# Nanobody mutations at the interface with a bacterial LysR family regulator

The target is a bacterial LysR family transcriptional regulator.

Target sequence: MELRHLKYFVTVAEELSFSRAAVRLDISQPTLSRQIKNLEDELNVVLFLRQSDGLILTEGGKFFLEQSKRYFTSQSCRRANPQGSLH

Starting nanobody, numbered sequentially like the target: QVQLQESGGGVVGPGGSLRLACAFSGRIDGIWLMAWFRQTPGEERDFVAAIQWEDGSTSYGDFVEGRFTITRDNAKNTVNLQMNFLKPEDTADYYCAALVWIATLRLRMYWGQGTQVTVSS

Modelled complex:
Amino acid sequence: MELRHLKYFVTVAEELSFSRAAVRLDISQPTLSRQIKNLEDELNVVLFLRQSDGLILTEGGKFFLEQSKRYFTSQSCRRANPQGSLH
Amino acid sequence: QVQLQESGGGVVGPGGSLRLACAFSGRIDGIWLMAWFRQTPGEERDFVAAIQWEDGSTSYGDFVEGRFTITRDNAKNTVNLQMNFLKPEDTADYYCAALVWIATLRLRMYWGQGTQVTVSS
């Protein structure tokens, strides 16, 4: 998998919605959903569960989100330039 | 390019302890995370514990409840999982995993073959 797939995952996890995450990423929802499924298949780990009232993270999903955010924060600090920063 | 070999599984009674080890080799200079997962038949793999390679920080799944400890031994190229106060629900195959930067902007997950832990009731 590539770094952009990590960004897709973080965006879906922050929104807890494929629709809202797709808008933020400026890609189609079917594309985003497929990319997340491919990521889960490559990792052999389920990251999200559908609930009756929305999307939630699994324990693996919570762990991966925490590590992914720490990675992106570290990269932003190293550049000392906030213009490319992820939120 | 990374090889992982688990060991230390076995059969114990409730409240017992086991120490799992994961030996790793190959192109290990890009390791980001080392982790333990577990799986029961017919279910997805569950996160157990992880250690971030660079800073040594650790994370645990909620069900661990302070009973397990992940450590690394750089001299032996191993990651260990100390498991205490084992319960029958801890019975599973335990898998070691490595998440590795294999190139700029590319990650790969590597898995071991698993080691069985059985906690007899």
């Amino acid at each position: 998998m590539e770094l952009r797939h990590l960004k897709y995952f973080v965006t879906v996890a922050e929104e807890l919605s494929f629709s809202r995450a797709a808008v933020r990423l400026d890609i189609s929802q079917p594309t985003l959903s497929r990319q997340i499924k491919n990521l889960e298949d490559e990792l052999n780990v389920v990251l999200f569960l559908r609930q009756s009232d929305g999307l939630i993270l699994t324990e693996g999903g919570k762990f991966f989100l925490e590590q992914s955010k720490r990675y992106f924060t570290s990269q932003s600090c190293r550049r000392a330039n906030p213009q490319g920063s992820l939120h | 390019q990374v090889q992982l070999q688990e060991s230390g599984g076995g059969v114990v009674g409730p409240g017992g302890s086991l120490r799992l080890a994961c030996a790793f080799s190959g192109r290990i200079d890009g390791i980001w995370l080392m982790a333990w997962f577990r799986q029961t038949p017919g279910e997805e793999r569950d996160f157990v514990a992880a250690i971030q390679w660079e800073d040594g920080s650790t994370s645990y799944g909620d069900f661990v409840e302070g009973r397990f400890t992940i450590t690394r031994d750089n001299a032996k190229n191993t990651v260990n999982l100390q498991m205490n106060f084992l319960k029958p629900e801890d019975t599973a195959d335990y898998y070691c995993a490595a998440l590795v930067w294999i190139a700029t902007l590319r990650l790969r997950m590597y898995w071991g073959q698993g080691t069985q832990v059985t906690v007899s009731s």

All structures and effects on binding described here are computed predictions, not measurements.

## The CDRs along the target's Phe63 helix

The first mutant carries Leu33Phe in CDR1 and Arg106Lys in CDR3. Leu33 rests against target Phe63 and Gln67, while Arg106 only grazes target Met1 and Glu2. The mutant ranks higher than the starting nanobody and becomes the working design. Phe33 keeps both contacts and also reaches target Phe64, whereas Lys106 stays as peripheral as the arginine. A ring meeting neighboring aromatic rings is the likelier source of the gain, though the mutations are not separated.

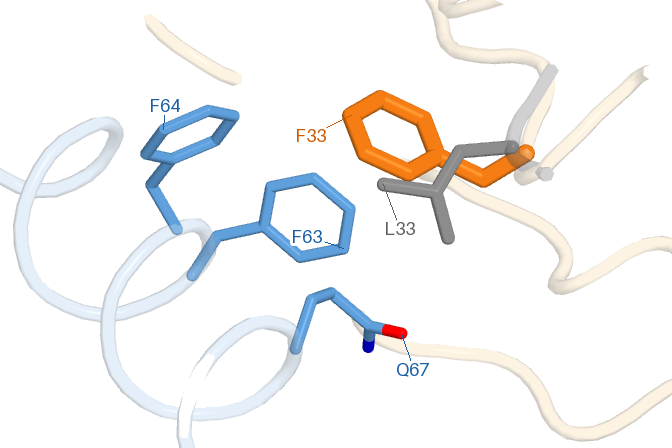
Leu33Phe beside target Phe63, Phe64 and Gln67, with the old side chain in gray, the new one in orange and target residues in blue. These views use one predicted model apiece and draw its polar contacts as dashes; only those that persist from model to model count as bonds in the text.

Ala50Phe and Gln52Leu both fall in CDR2, where Ala50 touches target Phe63 and Gln52 hydrogen-bonds to target Arg70. This pair ranks far lower and is dropped. Phe50 meets target Gln67 instead of Phe63, and Leu52 cannot make the hydrogen bond. Binder Phe33 also loses target Gln67, and binder Asp62 its backbone hydrogen bond to target Glu59. Such scattered changes suggest that a ring in place of a methyl group pushes the surfaces out of register.

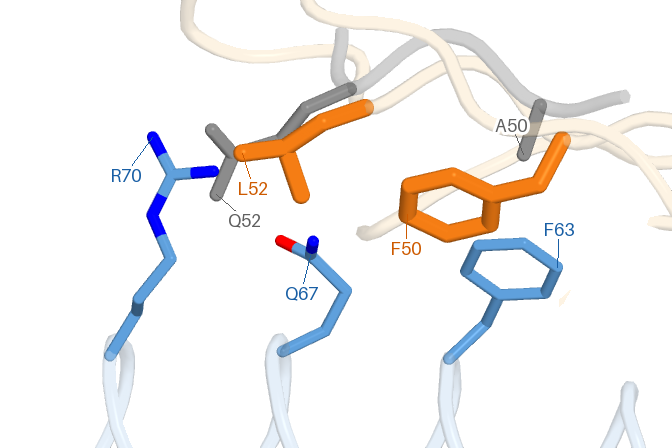
Ala50Phe and Gln52Leu with target Phe63, Gln67 and Arg70.

Gln52Val replaces the same partner of target Arg70, together with Trp101Phe in CDR3, where the tryptophan lies against target Leu3 and Tyr71. The result ranks higher, and both mutations join the working design. Val52 just brushes target Gln67, Phe101 retains only Tyr71, and binder Phe33 moves off Gln67. These thinner contacts do not explain the gain, but they show that the hydrogen bond from position 52 is dispensable.

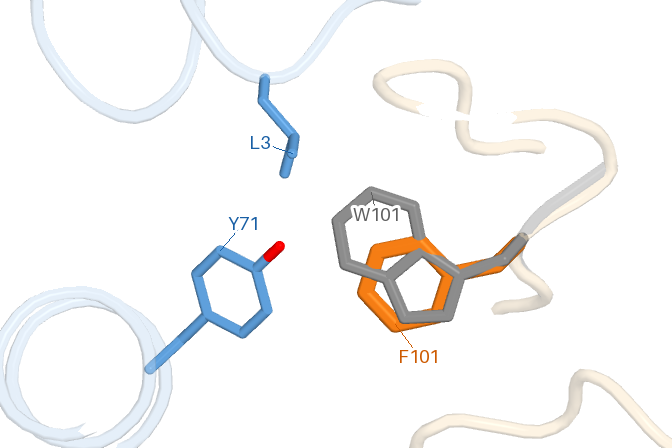
Trp101Phe with target Leu3 and Tyr71.

## CDR3 at the target's N-terminus and CDR1 at its helices

Leu105Ile and Met109Phe are both in CDR3. Leu105 touches target Leu3 and shares a main-chain hydrogen bond with it, and Met109 leans on target Leu43. The mutant ranks lower and is set aside. Ile105 preserves both interactions and Phe109 adds target Phe64, but binder Leu99 loses target Met1 and binder Trp111 loses target Asn44. A rigid ring may fit less well than flexible methionine between these neighbors.

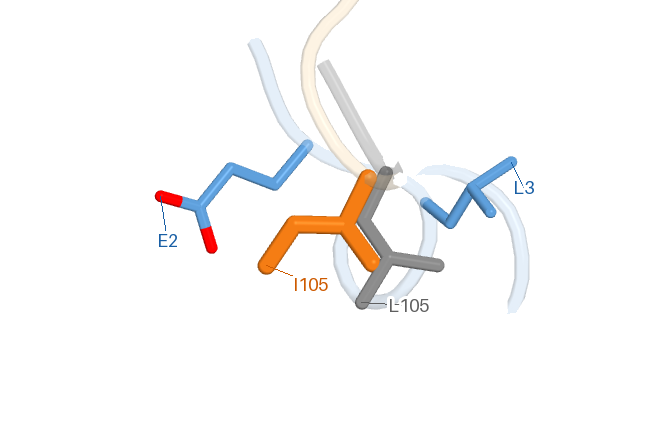
Leu105Ile near target Glu2 and Leu3.

Trp32Gln changes a CDR1 residue that spans target Leu6, Gln67, Ser68 and Tyr71, and Ala50Leu enlarges the residue facing target Phe63. Together they rank far lower, and neither is kept. The prediction yields no reliable binding arrangement, so new contacts cannot be described. Losing the broad indole surface and crowding position 50 are both plausible causes.

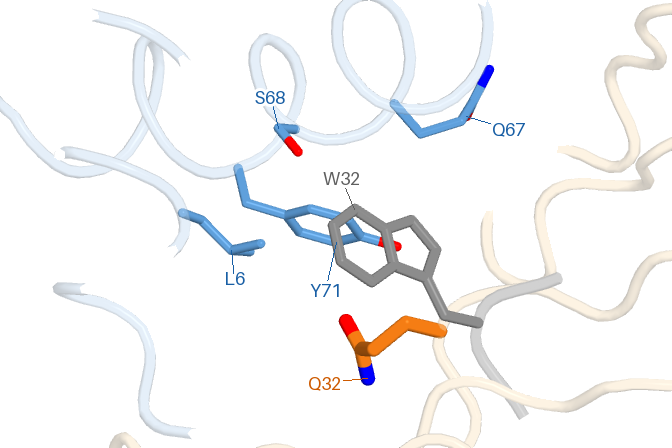
Trp32Gln with target Leu6, Gln67, Ser68 and Tyr71.

Phe101Val is paired with Leu107Tyr. Phe101 contacts target Tyr71, while Leu107, also in CDR3, makes a main-chain hydrogen bond with target Met1 and nestles among Met1, Leu3 and Leu6. The ranking is essentially unchanged, so the working design stands. Val101 has no consistent partner, Tyr107 keeps everything but Leu6, and binder Lys106 settles against target Glu2. Either the ring at 101 contributes little or the other changes offset its loss.

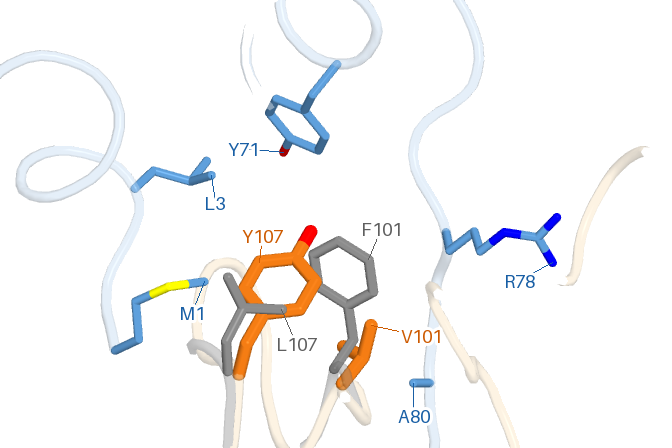
Leu107Tyr and Phe101Val, with the old binder overlaid on the new pose, near target Met1, Leu3, Tyr71, Arg78 and Ala80.

Gly56Asp alters a CDR2 position with no lasting target contact, and Leu105Asp alters the residue paired with target Leu3. This mutant ranks higher and takes over as the working design. Asp56 still has no regular partner, and Asp105 keeps the hydrogen bond and the contact with Leu3, so the contacts leave the gain unexplained. A bond between main chains needs no particular side chain, which probably lets a charged residue stand in for leucine.

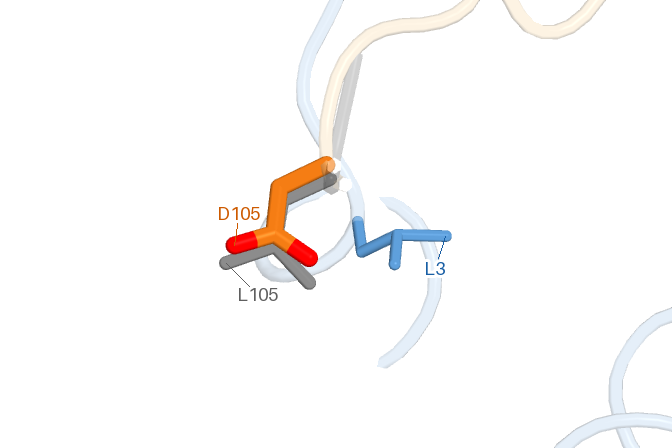
Leu105Asp beside target Leu3.

## The binder's contacts with target Phe63, Phe64 and Leu3

Phe33Val shrinks the side chain lying on target Phe63 and Phe64, while Asp105Leu restores leucine opposite target Leu3. The mutant ranks far lower and is discarded. Leu105 interacts as the aspartate does, but Val33 reaches only Phe63, and binder Leu99 comes away from target Met1. Valine is probably too short to bridge the target's rings.

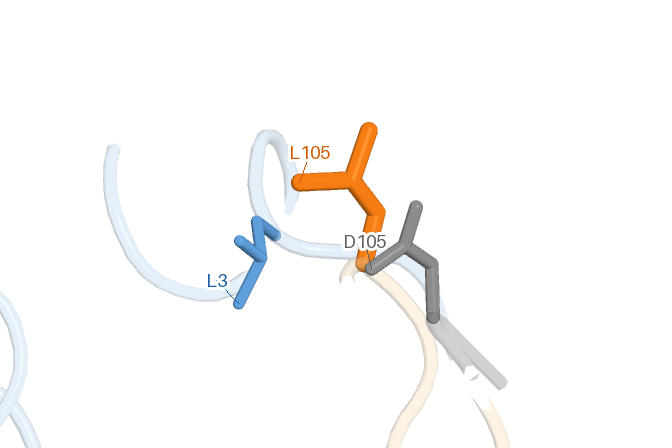
Asp105Leu beside target Leu3.

Phe33Leu puts a longer aliphatic residue at that Phe63 and Phe64 site on the target, again with Asp105Leu opposite target Leu3. It too ranks far lower and is not adopted. Leu33 touches target Phe63 and Gln67 but misses Phe64, Leu105 keeps the Leu3 interactions, and binder Leu99 again loses target Met1. Hydrophobicity alone seems insufficient at 33, although both of these mutants also change 105.

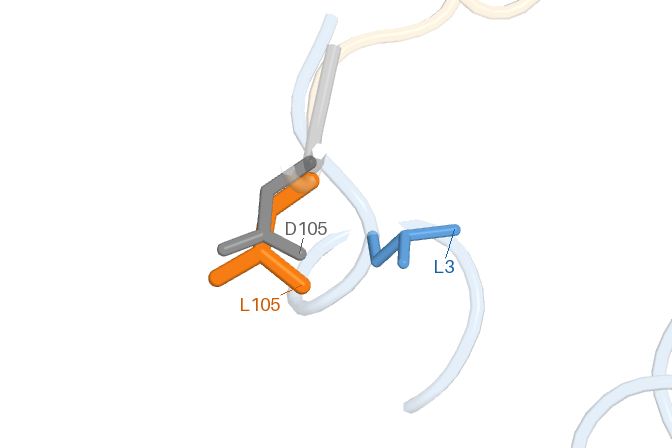
Asp105Leu and its target neighbor Leu3.

Asp105Leu, at the target Leu3 contact, now accompanies Ala103Ser, at a CDR3 position without a stable partner. This one ranks about level with the working design, which is retained. Ser103 stays out of contact, Leu105 keeps only its hydrogen bond, and binder Phe101 and Leu107 close in on Leu3. Unless serine masks a cost, leucine is acceptable at 105. That points to position 33 as the main cause of the preceding two losses, and leaves the benefit of Asp105 itself uncertain.

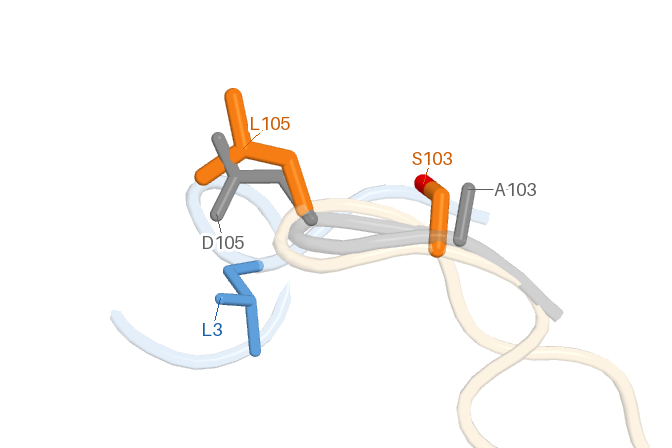
Asp105Leu and Ala103Ser near target Leu3.

## CDR2 and CDR3 around target Phe63, Phe64 and Arg70

Val52Trp enlarges a residue that in the current working design sits against target Phe63, and Thr104Gly removes a CDR3 side chain that skims target Leu3. The combination ranks far lower and is abandoned. Trp52 lies on target Arg70 instead of Phe63, and Gly104 has no regular contact. Framework Phe47 of the binder loses target Gly60, while binder Arg45 and Leu107 gain target Asn44 and Leu3, respectively. The indole may displace the binder, and glycine may also loosen CDR3.

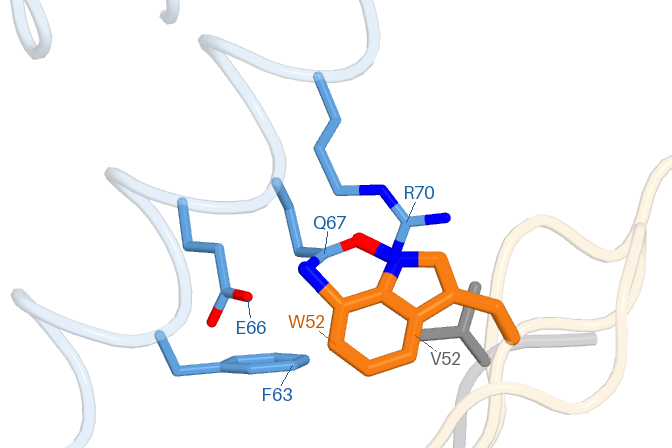
Val52Trp among target Phe63, Glu66, Gln67 and Arg70.

Ser59Arg changes a CDR2 residue touching target Phe63, and Leu99Asp a CDR3 residue touching target Met1 and Phe64. The mutant ranks lower, leaving the working design in place. Arg59 keeps Phe63 and forms a salt bridge with target Glu66, but also approaches the like-charged target Arg70. Asp99 nearly loses both its partners, binder Trp32 leaves target Tyr71, and binder Leu107 trades target Leu6 for Leu3. Repulsion and a carboxylate at a nonpolar site could each outweigh the new salt bridge.

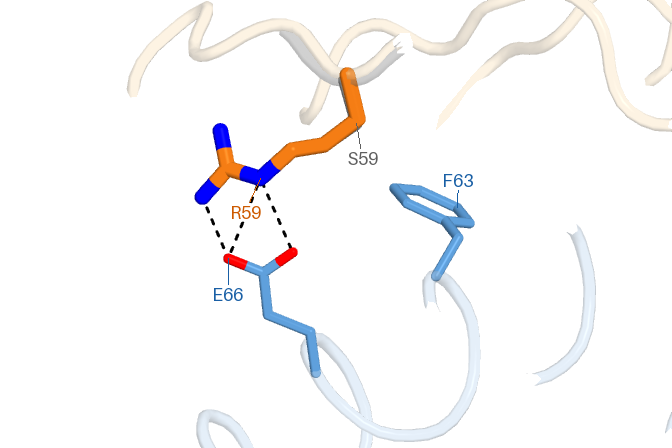
Ser59Arg with target Phe63 and Glu66.

Phe33Tyr adds a hydroxyl to the ring on target Phe63 and Phe64, and Lys106Ile replaces a residue at the fringe of target Met1 and Glu2. They rank lower and are not carried forward. Tyr33 exchanges Phe64 for target Gln67, Ile106 only brushes Met1, and binder Leu99 loses both Met1 and Phe64. The hydroxyl may be hard to accommodate here, shifting the ring and the adjacent CDR3.

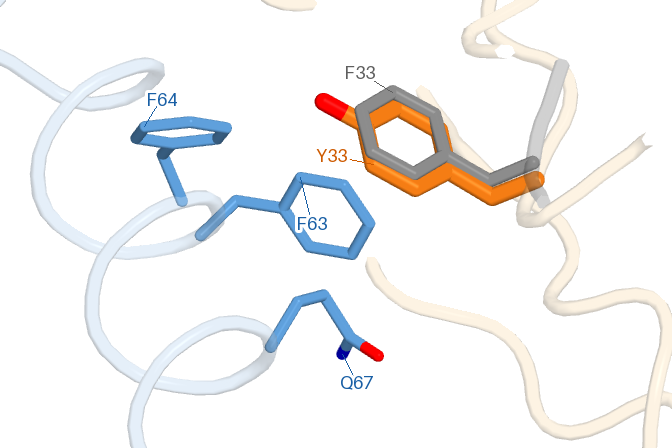
Phe33Tyr with target Phe63, Phe64 and Gln67.

Leu99His comes with Asp105Thr, changing the residue against target Met1 and Phe64 and the one bonded to target Leu3. This mutant ranks lower and is passed over. Both new residues keep the old interactions, so the contacts give no clear reason. Histidine, like aspartate, may be too polar for the surroundings of position 99.

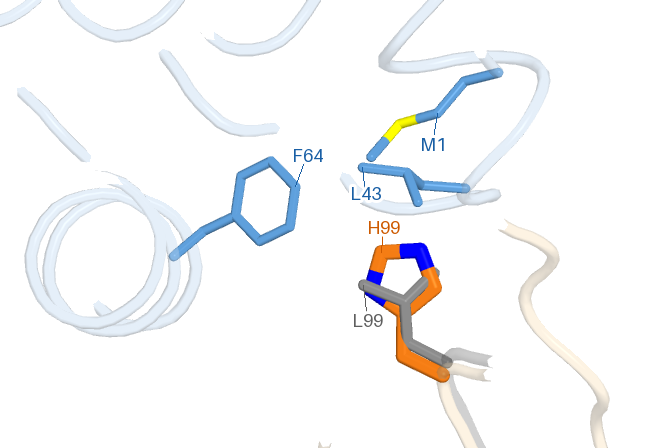
Leu99His with target Met1, Leu43 and Phe64.

## The edges of the interface and the target's aromatic patch

Asp105Phe places a ring opposite target Leu3, and Met109Leu branches the side chain that touches target Leu43. The pair ranks lower, and the working design stays. Both local contacts survive and binder Leu107 gains Leu3, but binder Ser57 loses its hydrogen bond to target Arg70 and binder Trp111 leaves target Asn44. That last loss also accompanies Met109Phe, suggesting that methionine helps seat the neighboring framework.

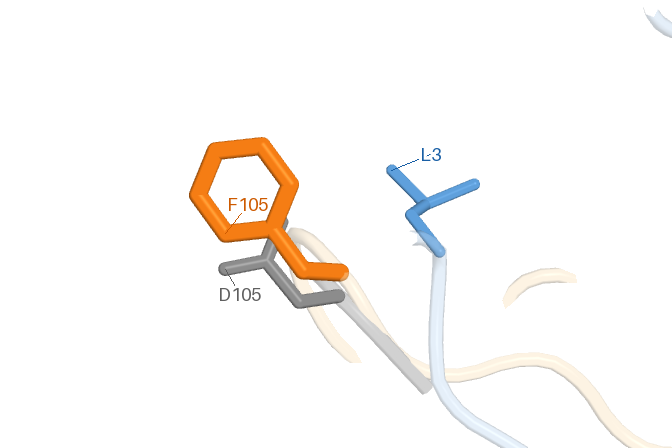
Asp105Phe beside target Leu3.

Asp55Ser replaces the CDR2 residue that forms a salt bridge with target Arg70, and Phe101Leu replaces the ring on target Tyr71. The mutant ranks lower and is rejected. Ser55 finds no lasting partner, and binder Ser57 also lets go of Arg70. Leu101 turns to target Leu3, which binder Leu107 also picks up, while binder Leu99 loses target Met1. Since an earlier mutant gives up the contact from 101 to Tyr71 without a net cost, the lost Arg70 interactions are the likelier cause.

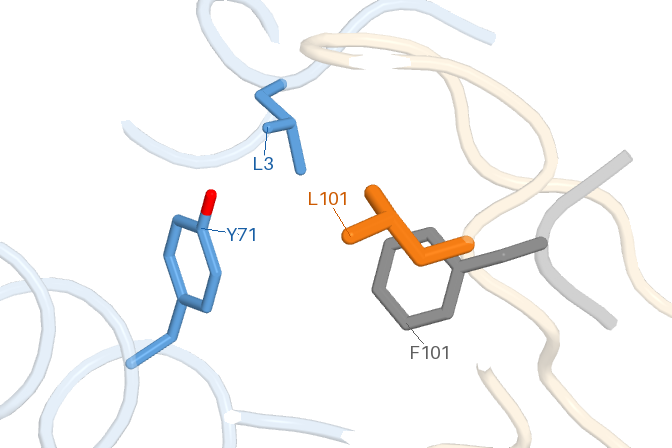
Phe101Leu with target Leu3 and Tyr71.

Thr104His and Lys106Leu change CDR3 residues with only glancing contacts, the former with target Leu3 and the latter with target Met1 and Glu2. The mutant ranks about the same and does not displace the working design. His104 grazes target Leu3 and Tyr71, Leu106 rests on Glu2, and binder Leu99 loses Met1. Both positions seem peripheral enough to accept quite different chemistry.

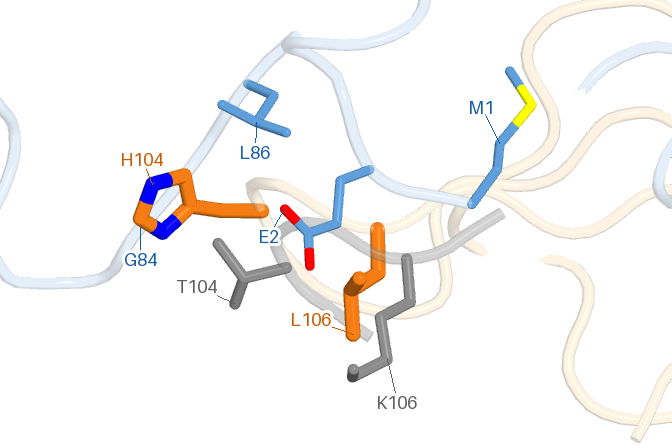
Lys106Leu and Thr104His with target Met1, Glu2, Gly84 and Leu86.

Phe33Leu and Lys106Arg restore the starting residues at the target's Phe63 and Phe64 patch and beside its Met1 and Glu2. The reversion ranks lower and is not kept. Arg106 now forms a salt bridge with Glu2 and binder Leu107 gains target Leu3, but Leu33 swaps Phe64 for target Gln67 and binder Leu99 loses Met1. The salt bridge apparently cannot make up for the missing ring, which again favors phenylalanine at 33.

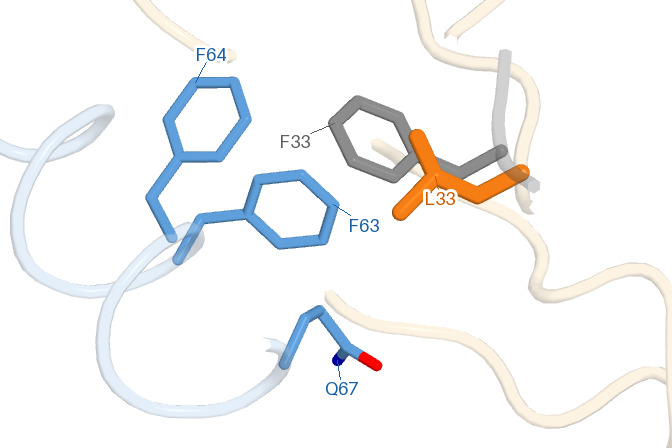
Phe33Leu with target Phe63, Phe64 and Gln67.

## What the target wants from a binder

The best design overall carries Leu33Phe, Gln52Val, Gly56Asp, Trp101Phe, Leu105Asp and Arg106Lys. It ranks far higher than the starting nanobody, and its interface is predicted with confidence.

Final sequence: QVQLQESGGGVVGPGGSLRLACAFSGRIDGIWFMAWFRQTPGEERDFVAAIVWEDDSTSYGDFVEGRFTITRDNAKNTVNLQMNFLKPEDTADYYCAALVFIATDKLRMYWGQGTQVTVSS

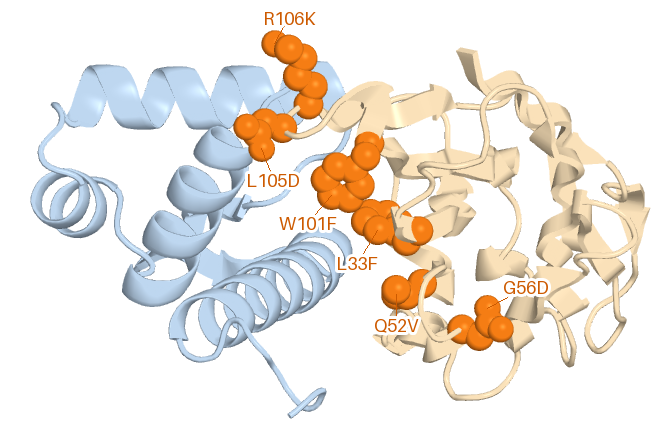
The whole final complex, with the target in pale blue, the binder in pale orange and side chains that differ from the start as orange spheres.

The predictions favor a close, largely nonpolar fit around target Phe63 and Phe64. The clearest preference is for binder Phe33, the only residue tried there that reaches both rings. Small side chains suit the nearby binder positions, with Ala50, Val52 and Ser59 joining framework Phe47 around Phe63. Binder Trp32 covers target Leu6, Gln67 and Tyr71, though its one replacement is confounded by a change at 50.

Target Arg70 appears to want the carboxylate of binder Asp55, supported by Ser57. In CDR3, the predictions favor nonpolar Leu99 against target Met1 and Phe64, and flexible Met109 against target Leu43. Binder positions 105 and 107 hold target Leu3 and Met1 through main-chain hydrogen bonds that survive every substitution tried there. Binder 101, 103, 104 and 106 look comparatively tolerant, and Asp56 comes with a gain that its contacts do not explain. Framework Phe37, Glu44 and Trp111 of the binder, all untested, cover the target's Leu43 to Val46 stretch.

Because every mutant changes a pair of residues, individual preferences remain inferences. On that basis, the predictions argue against bulk at binder 50 or 52, aliphatic residues or tyrosine at 33, polar residues at 99, replacing Met109 and removing the charge at 55. They also give no support to adding a salt bridge at the expense of the nonpolar core.